The target is an LprI family lysozyme inhibitor from Burkholderia ubonensis. The site is a mostly helical face, where exposed hydrophobic side chains lie among charged ones.

Target sequence: PTATATVPTSSSRSRPPIPVIREEPYKKLLGALKDDPDSGLIPRTQIVSAQRTWVAFRDAECDFRTSASGGAHQWLIVNHAQCLAELTEQRTKVLEDYLKRAQDE

Starting design, a 76-residue helical minibinder: SKKDEEYISKFYAVEDMLFAVIKETLEKNGKLSKEEEKMLKRIFKLQKEFLKSDDKEKAYDAFAKEFLKFKKYAAQ

Backbone model:
């Protein structure tokens, strides 16, 4: 669910490959960050905590938006899924930026 | 822990695949079938349980297994 993630359009029984095979940016970022407890600079530990907190926020926000929308029952699960995907796409862009910065040093 | 970090990363990767499958299904069919909605309700419950779980491996396994059923169903 990033802006670069393209879901293949409909086809018969075979799925065309996703045009871009991408690694999950969070995992890449974890590999790029290093903690130095002696200096007190622990960005790898901090992003782990930040990401867990963000996922909890995403879930709560989408529960709220789905409930507050008051839409028909047939659309509640779709609205919830779309909310999760949209917020995750936004977060993925942020993580990609962090990764770019970690790699440009 | 490092083991927990591994399962958390796997969980995020499966979430990305889940969202891609949902998007593809909606683009293809315009809606989700009732069975797909039922599967997604279970998947979203397991997603929330993963966040709270002390046993990340077990919670991940349950989540991933249900996702694979959904992916297979949606592909037919």
């Amino acid at each position: 669910p990033t802006a670069t993630a393209t879901v293949p359009t409909s086809s018969s029984r075979s799925r065309p490959p996703i045009p871009v095979i991408r690694e999950e940016p969070y995992k890449k970022l974890l590999g790029a960050l290093k903690d130095d407890p002696d200096s007190g600079l622990i960005p790898r530990t901090q992003i782990v905590s930040a990401q867990r907190t963000w996922v909890a926020f995403r879930d709560a926000e989408c529960d709220f938006r789905t409930s507050a929308s008051g839409g028909a029952h047939q659309w509640l699960i779709v609205n919830h899924a779309q909310c999760l995907a949209e917020l995750t796409e936004q977060r993925t862009k942020v993580l990609e930026d962090y990764l770019k910065r970690a790699q440009d040093e | 822990s490092k083991k927990d970090e591994e399962y958390i990363s796997k969980f995020y990767a499966v979430e990305d695949m889940l969202f891609a499958v949902i998007k593809e299904t909606l683009e293809k069919n315009g809606k989700l079938s009732k069975e797909e909605e039922k599967m997604l309700k279970r998947i979203f419950k397991l997603q929330k349980e993963f966040l709270k779980s002390d046993d990340k491996e077990k919670a991940y396994d349950a989540f991933a297994k249900e996702f694979l059923k959904f992916k297979k169903y949606a592909a037919q």

At one end of the site, the target's Tyr26, Gln51 and Val55 formed a patch flanked by Arg44, Arg52 and Arg58. At the other, its Ile77, Val78, Ala81, Leu84 and Ala85 made a hydrophobic strip. All structures and changes in binding here were predicted, not measured. Substitutions always refer to the binder, and each trial started from the best design so far.

Trial 1 was S9F+Y12L+E37I. The binder's Tyr12 lay against target Tyr26, Gln51 and Val55, while Ser9 grazed target Tyr26 and Lys27, and Glu37 grazed target Gln74. Due to these substitutions, the predicted interaction was undermined. No reliable pose emerged, though losing the aromatic ring at position 12 is a plausible cause.

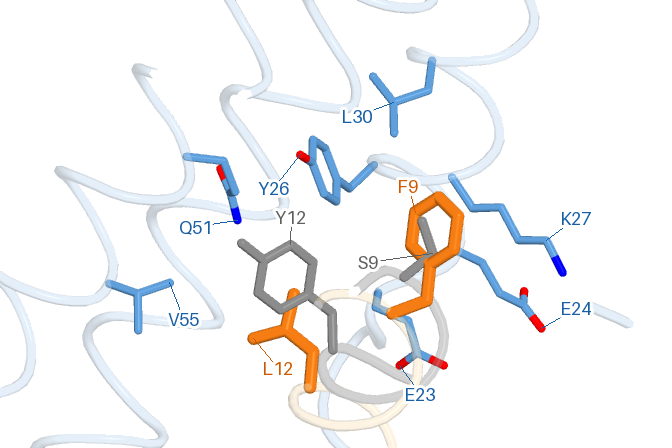
Y12L and S9F near target Tyr26, Lys27, Gln51 and Val55, with old side chains gray, new ones orange and target residues blue. In every panel, a dashed line is a polar contact in that particular model; the text follows the consensus of the predictions, so the two can differ.

Trial 2, F19Y, changed a first-helix residue resting on target Leu84 and Ala85. Predicted binding got much worse, and the binder could not be placed with confidence. Tyrosine adds only a hydroxyl, which this nonpolar surface probably could neither fit nor hydrogen-bond.

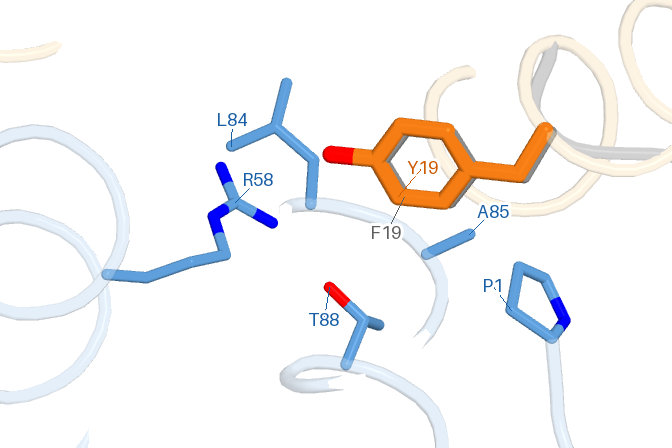
F19Y overlaid on the earlier pose, beside target Leu84, Ala85 and Thr88.

Trial 3, K23Y, replaced a lysine that leaned on target Val7. The computed verdict was impairment. There was no dependable pose to inspect, but a rigid ring may suit this position less than a flexible, positively charged chain.

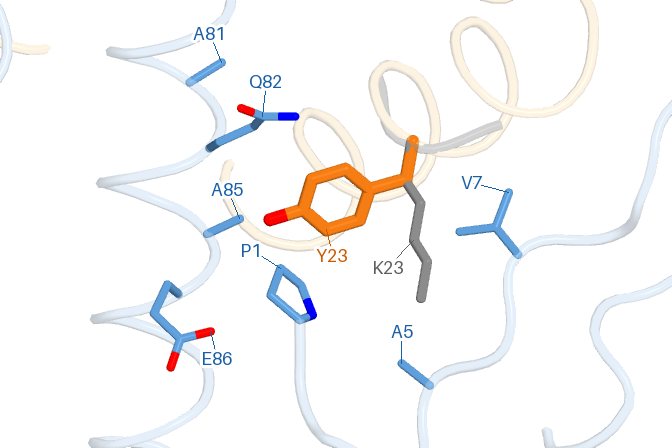
K23Y overlaid on the earlier pose, near target Val7, Ala85 and Glu86.

Trial 4 was I8V+S9E+L26I. The binder's Ile8 touched target Arg52, its Ser9 skimmed target Tyr26 and Lys27, and its Leu26 covered target Val78. The set left a much weaker predicted binder, with no trustworthy pose. Shortening one hydrophobic side chain and moving the branch point of another may have loosened both ends of the interface.

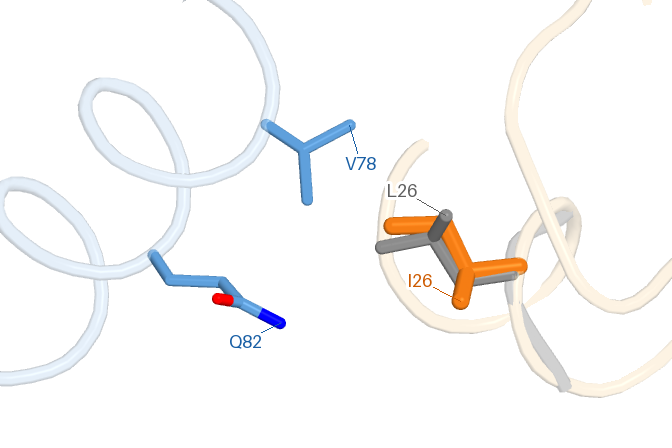
L26I superimposed on the earlier pose, with target Val78 and Gln82.

Trial 5, Y12L+F19L+E24D, changed the rings lying on the target's Tyr26 patch and Leu84 strip, plus a glutamate that brushed target Pro8. The modelled interaction was badly undermined. The pose was uncertain, but leucine presumably could not cover what the broad aromatic rings had.

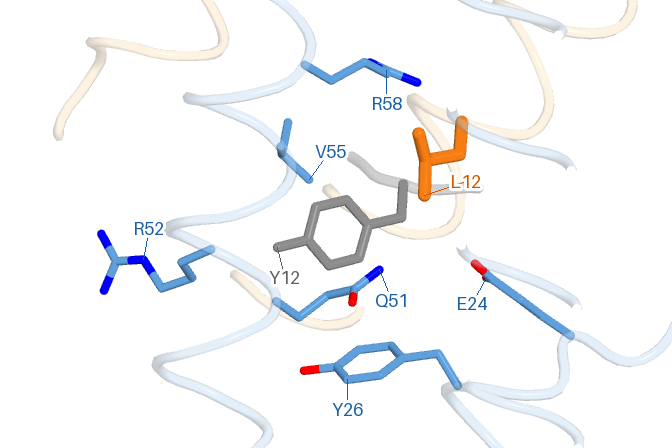
Y12L among target Tyr26, Gln51 and Val55.

Trial 6, E5S, replaced the glutamate salt-bridged to target Arg44. Here, expected binding got far worse, and no clear pose remained. Serine is short and neutral, so loss of that charge pair is the likely explanation.

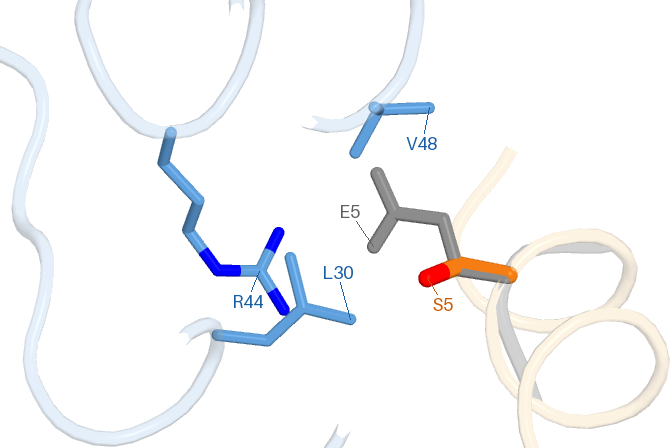
E5S overlaid on the earlier pose, near target Leu30, Arg44 and Val48.

Trial 7 was K23R+L51P+K56L. The binder's Lys23 touched target Val7, its Leu51 at the end of helix 2 touched target Val55, and its Lys56 in helix 3 had no steady partner. With these introduced, the predicted verdict was improvement, and all three were carried forward. The binder shifted: Arg23 formed a salt bridge with target Glu89, the Pro51 backbone hydrogen-bonded to target Arg52, and Leu56 just reached that same arginine. The new polar contacts or the shift itself may have helped, but no single substitution can take the credit.

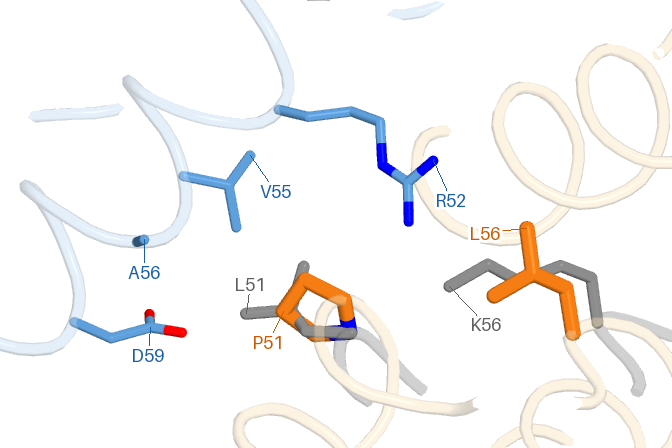
L51P and K56L beside target Arg52, Val55 and Ala56.

Trial 8 was I8L+Y12F+I22V. The binder's Ile8 rested on target Arg52 and its Ile22 on target Ala81. Its Tyr12 now reached target Arg22 and Glu23 as well as the Tyr26 patch, with a backbone hydrogen bond to Arg22. The combination left a stronger predicted binder and became the best design so far. Leu8 lay against target Tyr26 and Gln51, Phe12 kept the patch but lost target Arg22 and Glu23, and Val22 only grazed target Ala81. A better fit at position 8 may have outweighed those losses.

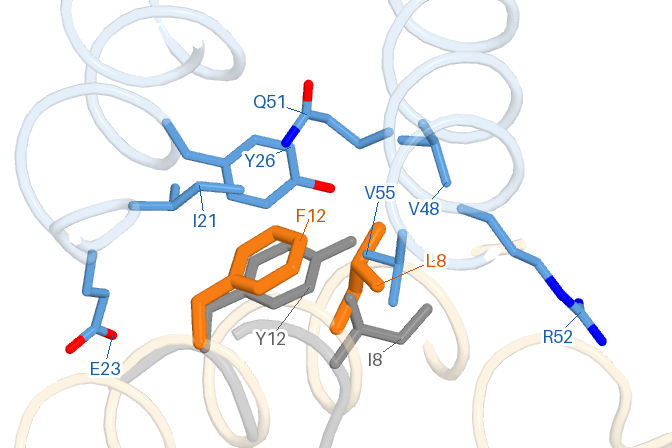
Y12F and I8L with target Glu23, Tyr26, Gln51, Arg52 and Val55.

Trial 9, L8V+D16F+K52G, changed that leucine on target Tyr26 and Gln51, an aspartate without a lasting contact, and a lysine lightly touching target Arg52. Due to this set, the computed interaction was severely undermined. No convincing pose formed. Valine's shorter reach could have contributed, as could glycine's tendency to destabilize a helix.

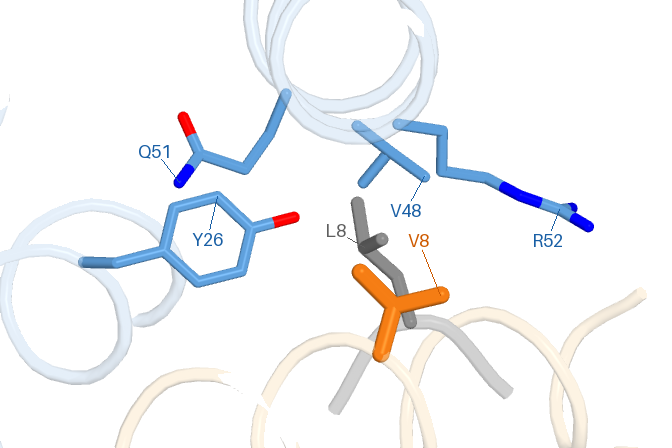
L8V near target Tyr26, Val48, Gln51 and Arg52.

Trial 10 was S9N+E37D+S53D. By now the binder's Ser9 sat on target Tyr26, its Glu37 sat on target Ile77, and its loop residue Ser53 shared a backbone hydrogen bond with target Arg52. Predicted binding got much worse. Without a reliable pose the cause stayed open, although asparagine and aspartate are both fairly poor helix formers.

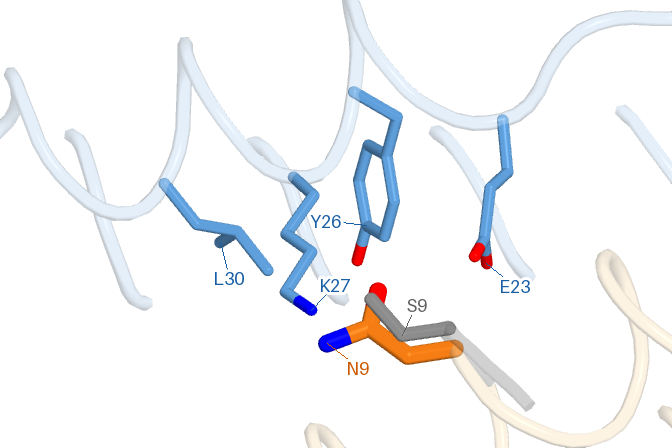
S9N beside target Glu23, Tyr26 and Lys27.

Trial 11, S9E+E37Q+P51L, revisited the residues on target Tyr26 and Ile77, along with the proline that bonded to target Arg52 and touched Val55 and Ala56. The modelled verdict was essentially no change, and the variant was not kept. Glu9 still met target Tyr26 but approached the like charge of target Glu23, Gln37 moved to target Gln74, and Leu51 lay on target Arg52 and Val55. Elsewhere, binder Phe12 and Arg23 gained contacts while Asp4 and Glu5 lost some, so the effects may have cancelled.

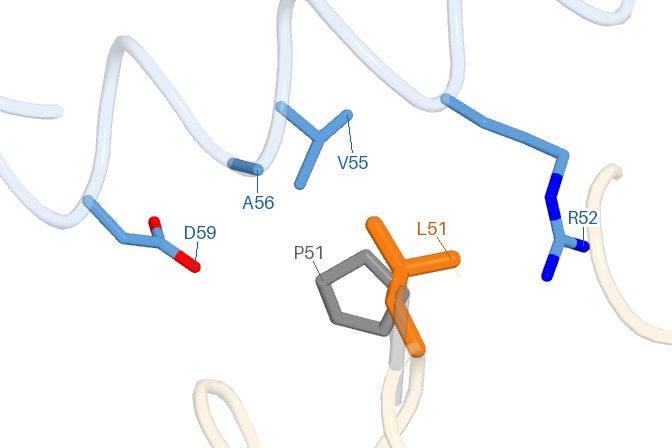
P51L with target Arg52, Val55 and Ala56.

Trial 12 made L8V alone, at the leucine touching target Tyr26 and Gln51. It left a far weaker binder in the prediction. Val8 retained target Tyr26 but not Gln51, and binder Lys41 came off target Ile77. This suggests that position 8 needed leucine's length, and perhaps its greater preference for helices.

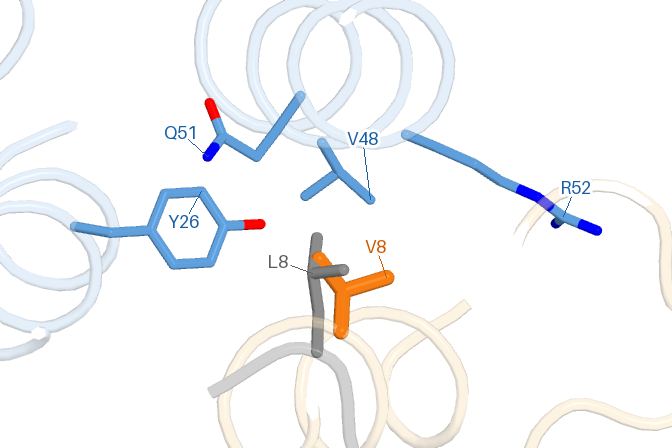
L8V facing target Tyr26 and Gln51.

Trial 13, Q47H, changed a second-helix glutamine in slight contact with target Arg58, Asp59 and Leu84. The predicted interaction was heavily undermined. His47 gained a hydrogen bond to target Arg58, and binder Leu32 reached target Ile77. However, binder Phe19 lost target Thr88, and binder Phe44 lost target His80 and Ala81. The new bond apparently did not repay the disturbed aromatic packing.

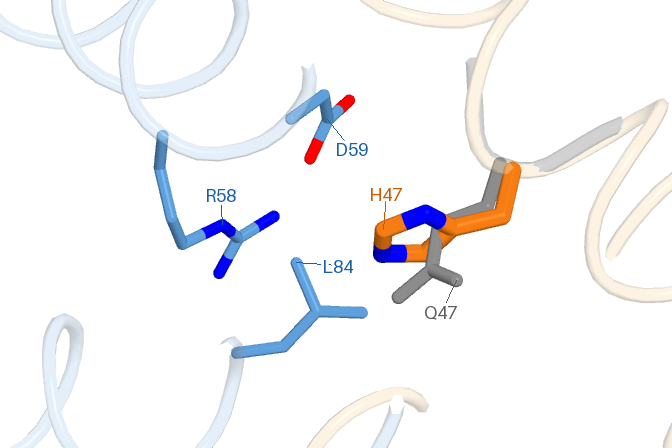
Q47H among target Arg58, Asp59 and Leu84.

Trial 14 was L8I+E15S+K48R. Besides the leucine on target Tyr26 and Gln51, it changed the glutamate paired with target Arg58 and the lysine that paired with target Asp63 and touched Asp59. Computed binding got far worse, with no credible pose. Disrupted salt bridges and the altered branching at position 8 were both possible causes.

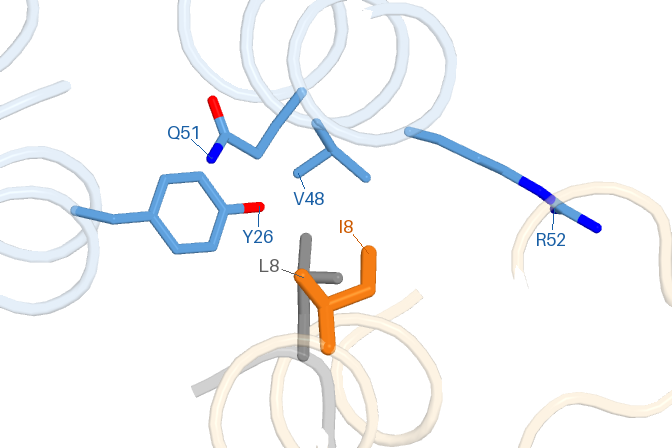
L8I beside target Tyr26, Gln51 and Arg52.

Trial 15, E27D, shortened a first-helix residue that had no stable contact with the target. The verdict for predicted binding was impairment. Asp27 found no partner either, and binder Phe12 gained a contact with target Glu23, so the contacts did not explain the result.

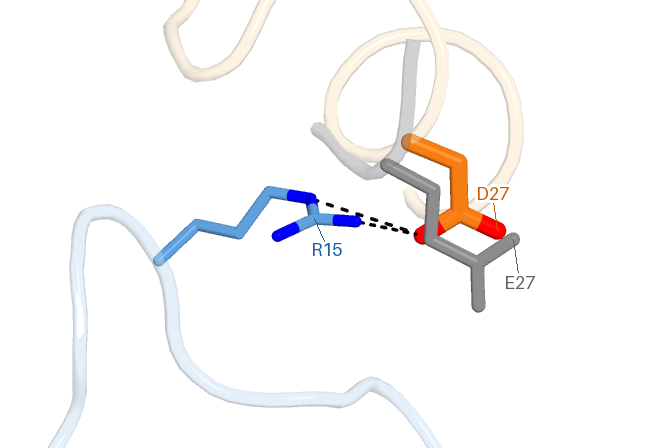
E27D with target Arg15.

Trial 16, P51S, replaced the proline that rested on target Val55 and Ala56 and bonded to Arg52. It left an about equally good predicted binder and was not carried forward. Ser51 kept target Val55 and Ala56 without the hydrogen bond, and binder Leu8 lost target Gln51. Together with trial 11, this suggests that neither proline nor its backbone bond was essential.

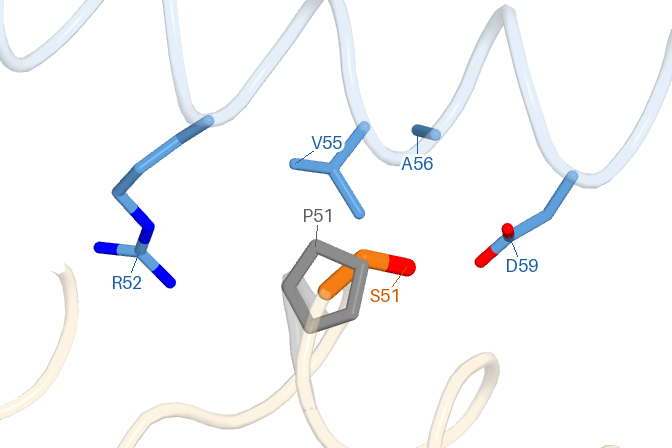
P51S near target Arg52, Val55 and Ala56.

Trial 17, F12Y, returned a hydroxyl to the ring on target Tyr26, Gln51 and Val55. Due to it, the predicted interaction was reinforced, giving a new best design so far. Tyr12 again touched target Arg22 and Glu23, with a backbone hydrogen bond to Arg22. The binder's Glu15 and Asp16 both formed salt bridges with that arginine, and Asp16 also bonded to its backbone. This network probably outweighed the contacts that binder Asp4, Glu5 and Leu8 lost with target Arg52, Leu30 and Tyr26, respectively. It also implies that trial 8 improved despite Y12F.

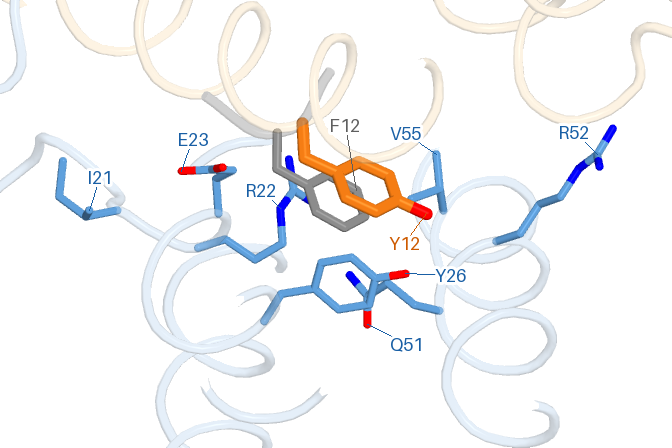
F12Y with target Arg22, Glu23, Tyr26, Gln51 and Val55.

Trial 18 was Y12E+R23F+F44I. The binder's Tyr12 linked target Arg22 to the Tyr26 patch, its Arg23 now lay on target Ile18 and Pro19, and its Phe44 covered target Ile77, His80, Ala81 and Leu84. Expected binding got much worse, and the pose was unresolved. Removing two central aromatic rings was the likeliest reason.

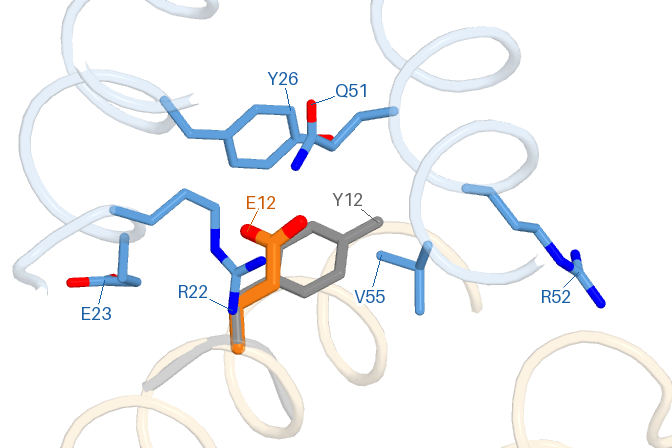
Y12E superimposed on the earlier pose, near target Arg22, Glu23 and Tyr26.

The best design overall came from trial 17. It differed from the start by I8L+I22V+K23R+L51P+K56L, and its predicted binding was far better.

Final sequence: SKKDEEYLSKFYAVEDMLFAVVRETLEKNGKLSKEEEKMLKRIFKLQKEFPKSDDLEKAYDAFAKEFLKFKKYAAQ

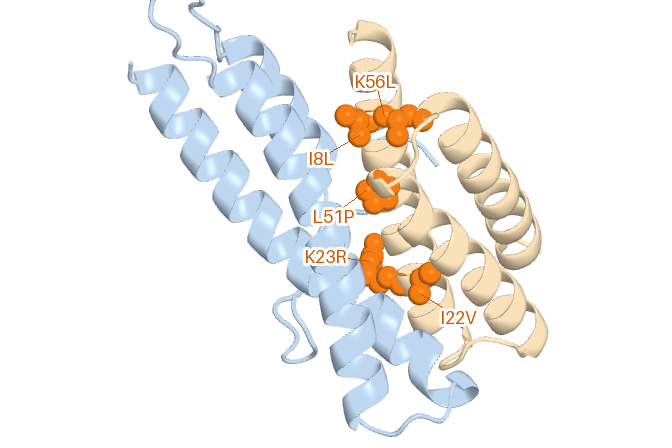
The final complex, with the target pale blue, the binder pale orange and side chains that differ from the start as orange spheres.

For this target, the predictions favor an aromatic center on the binder: tyrosine at 12, covering the target's Tyr26 patch and reaching its Arg22, and phenylalanines at 19 and 44 on the hydrophobic strip. An added hydroxyl was favorable at 12, which has polar neighbors, and very costly at 19. Leucine is favored over valine at 8.

Around that center, the predictions favor complementary charges: binder Glu5 against target Arg44, binder Glu15 against target Arg22 and Arg58, binder Asp16 against target Arg22, and binder Lys48 against target Asp63. Only Glu5 was tested alone. Binder position 23 appears to prefer a long, basic side chain to a ring, while 51 is tolerant. They argue against non-aromatic replacements in the center, histidine at 47, and assuming that a conservative change away from the contacts, such as E27D, costs nothing.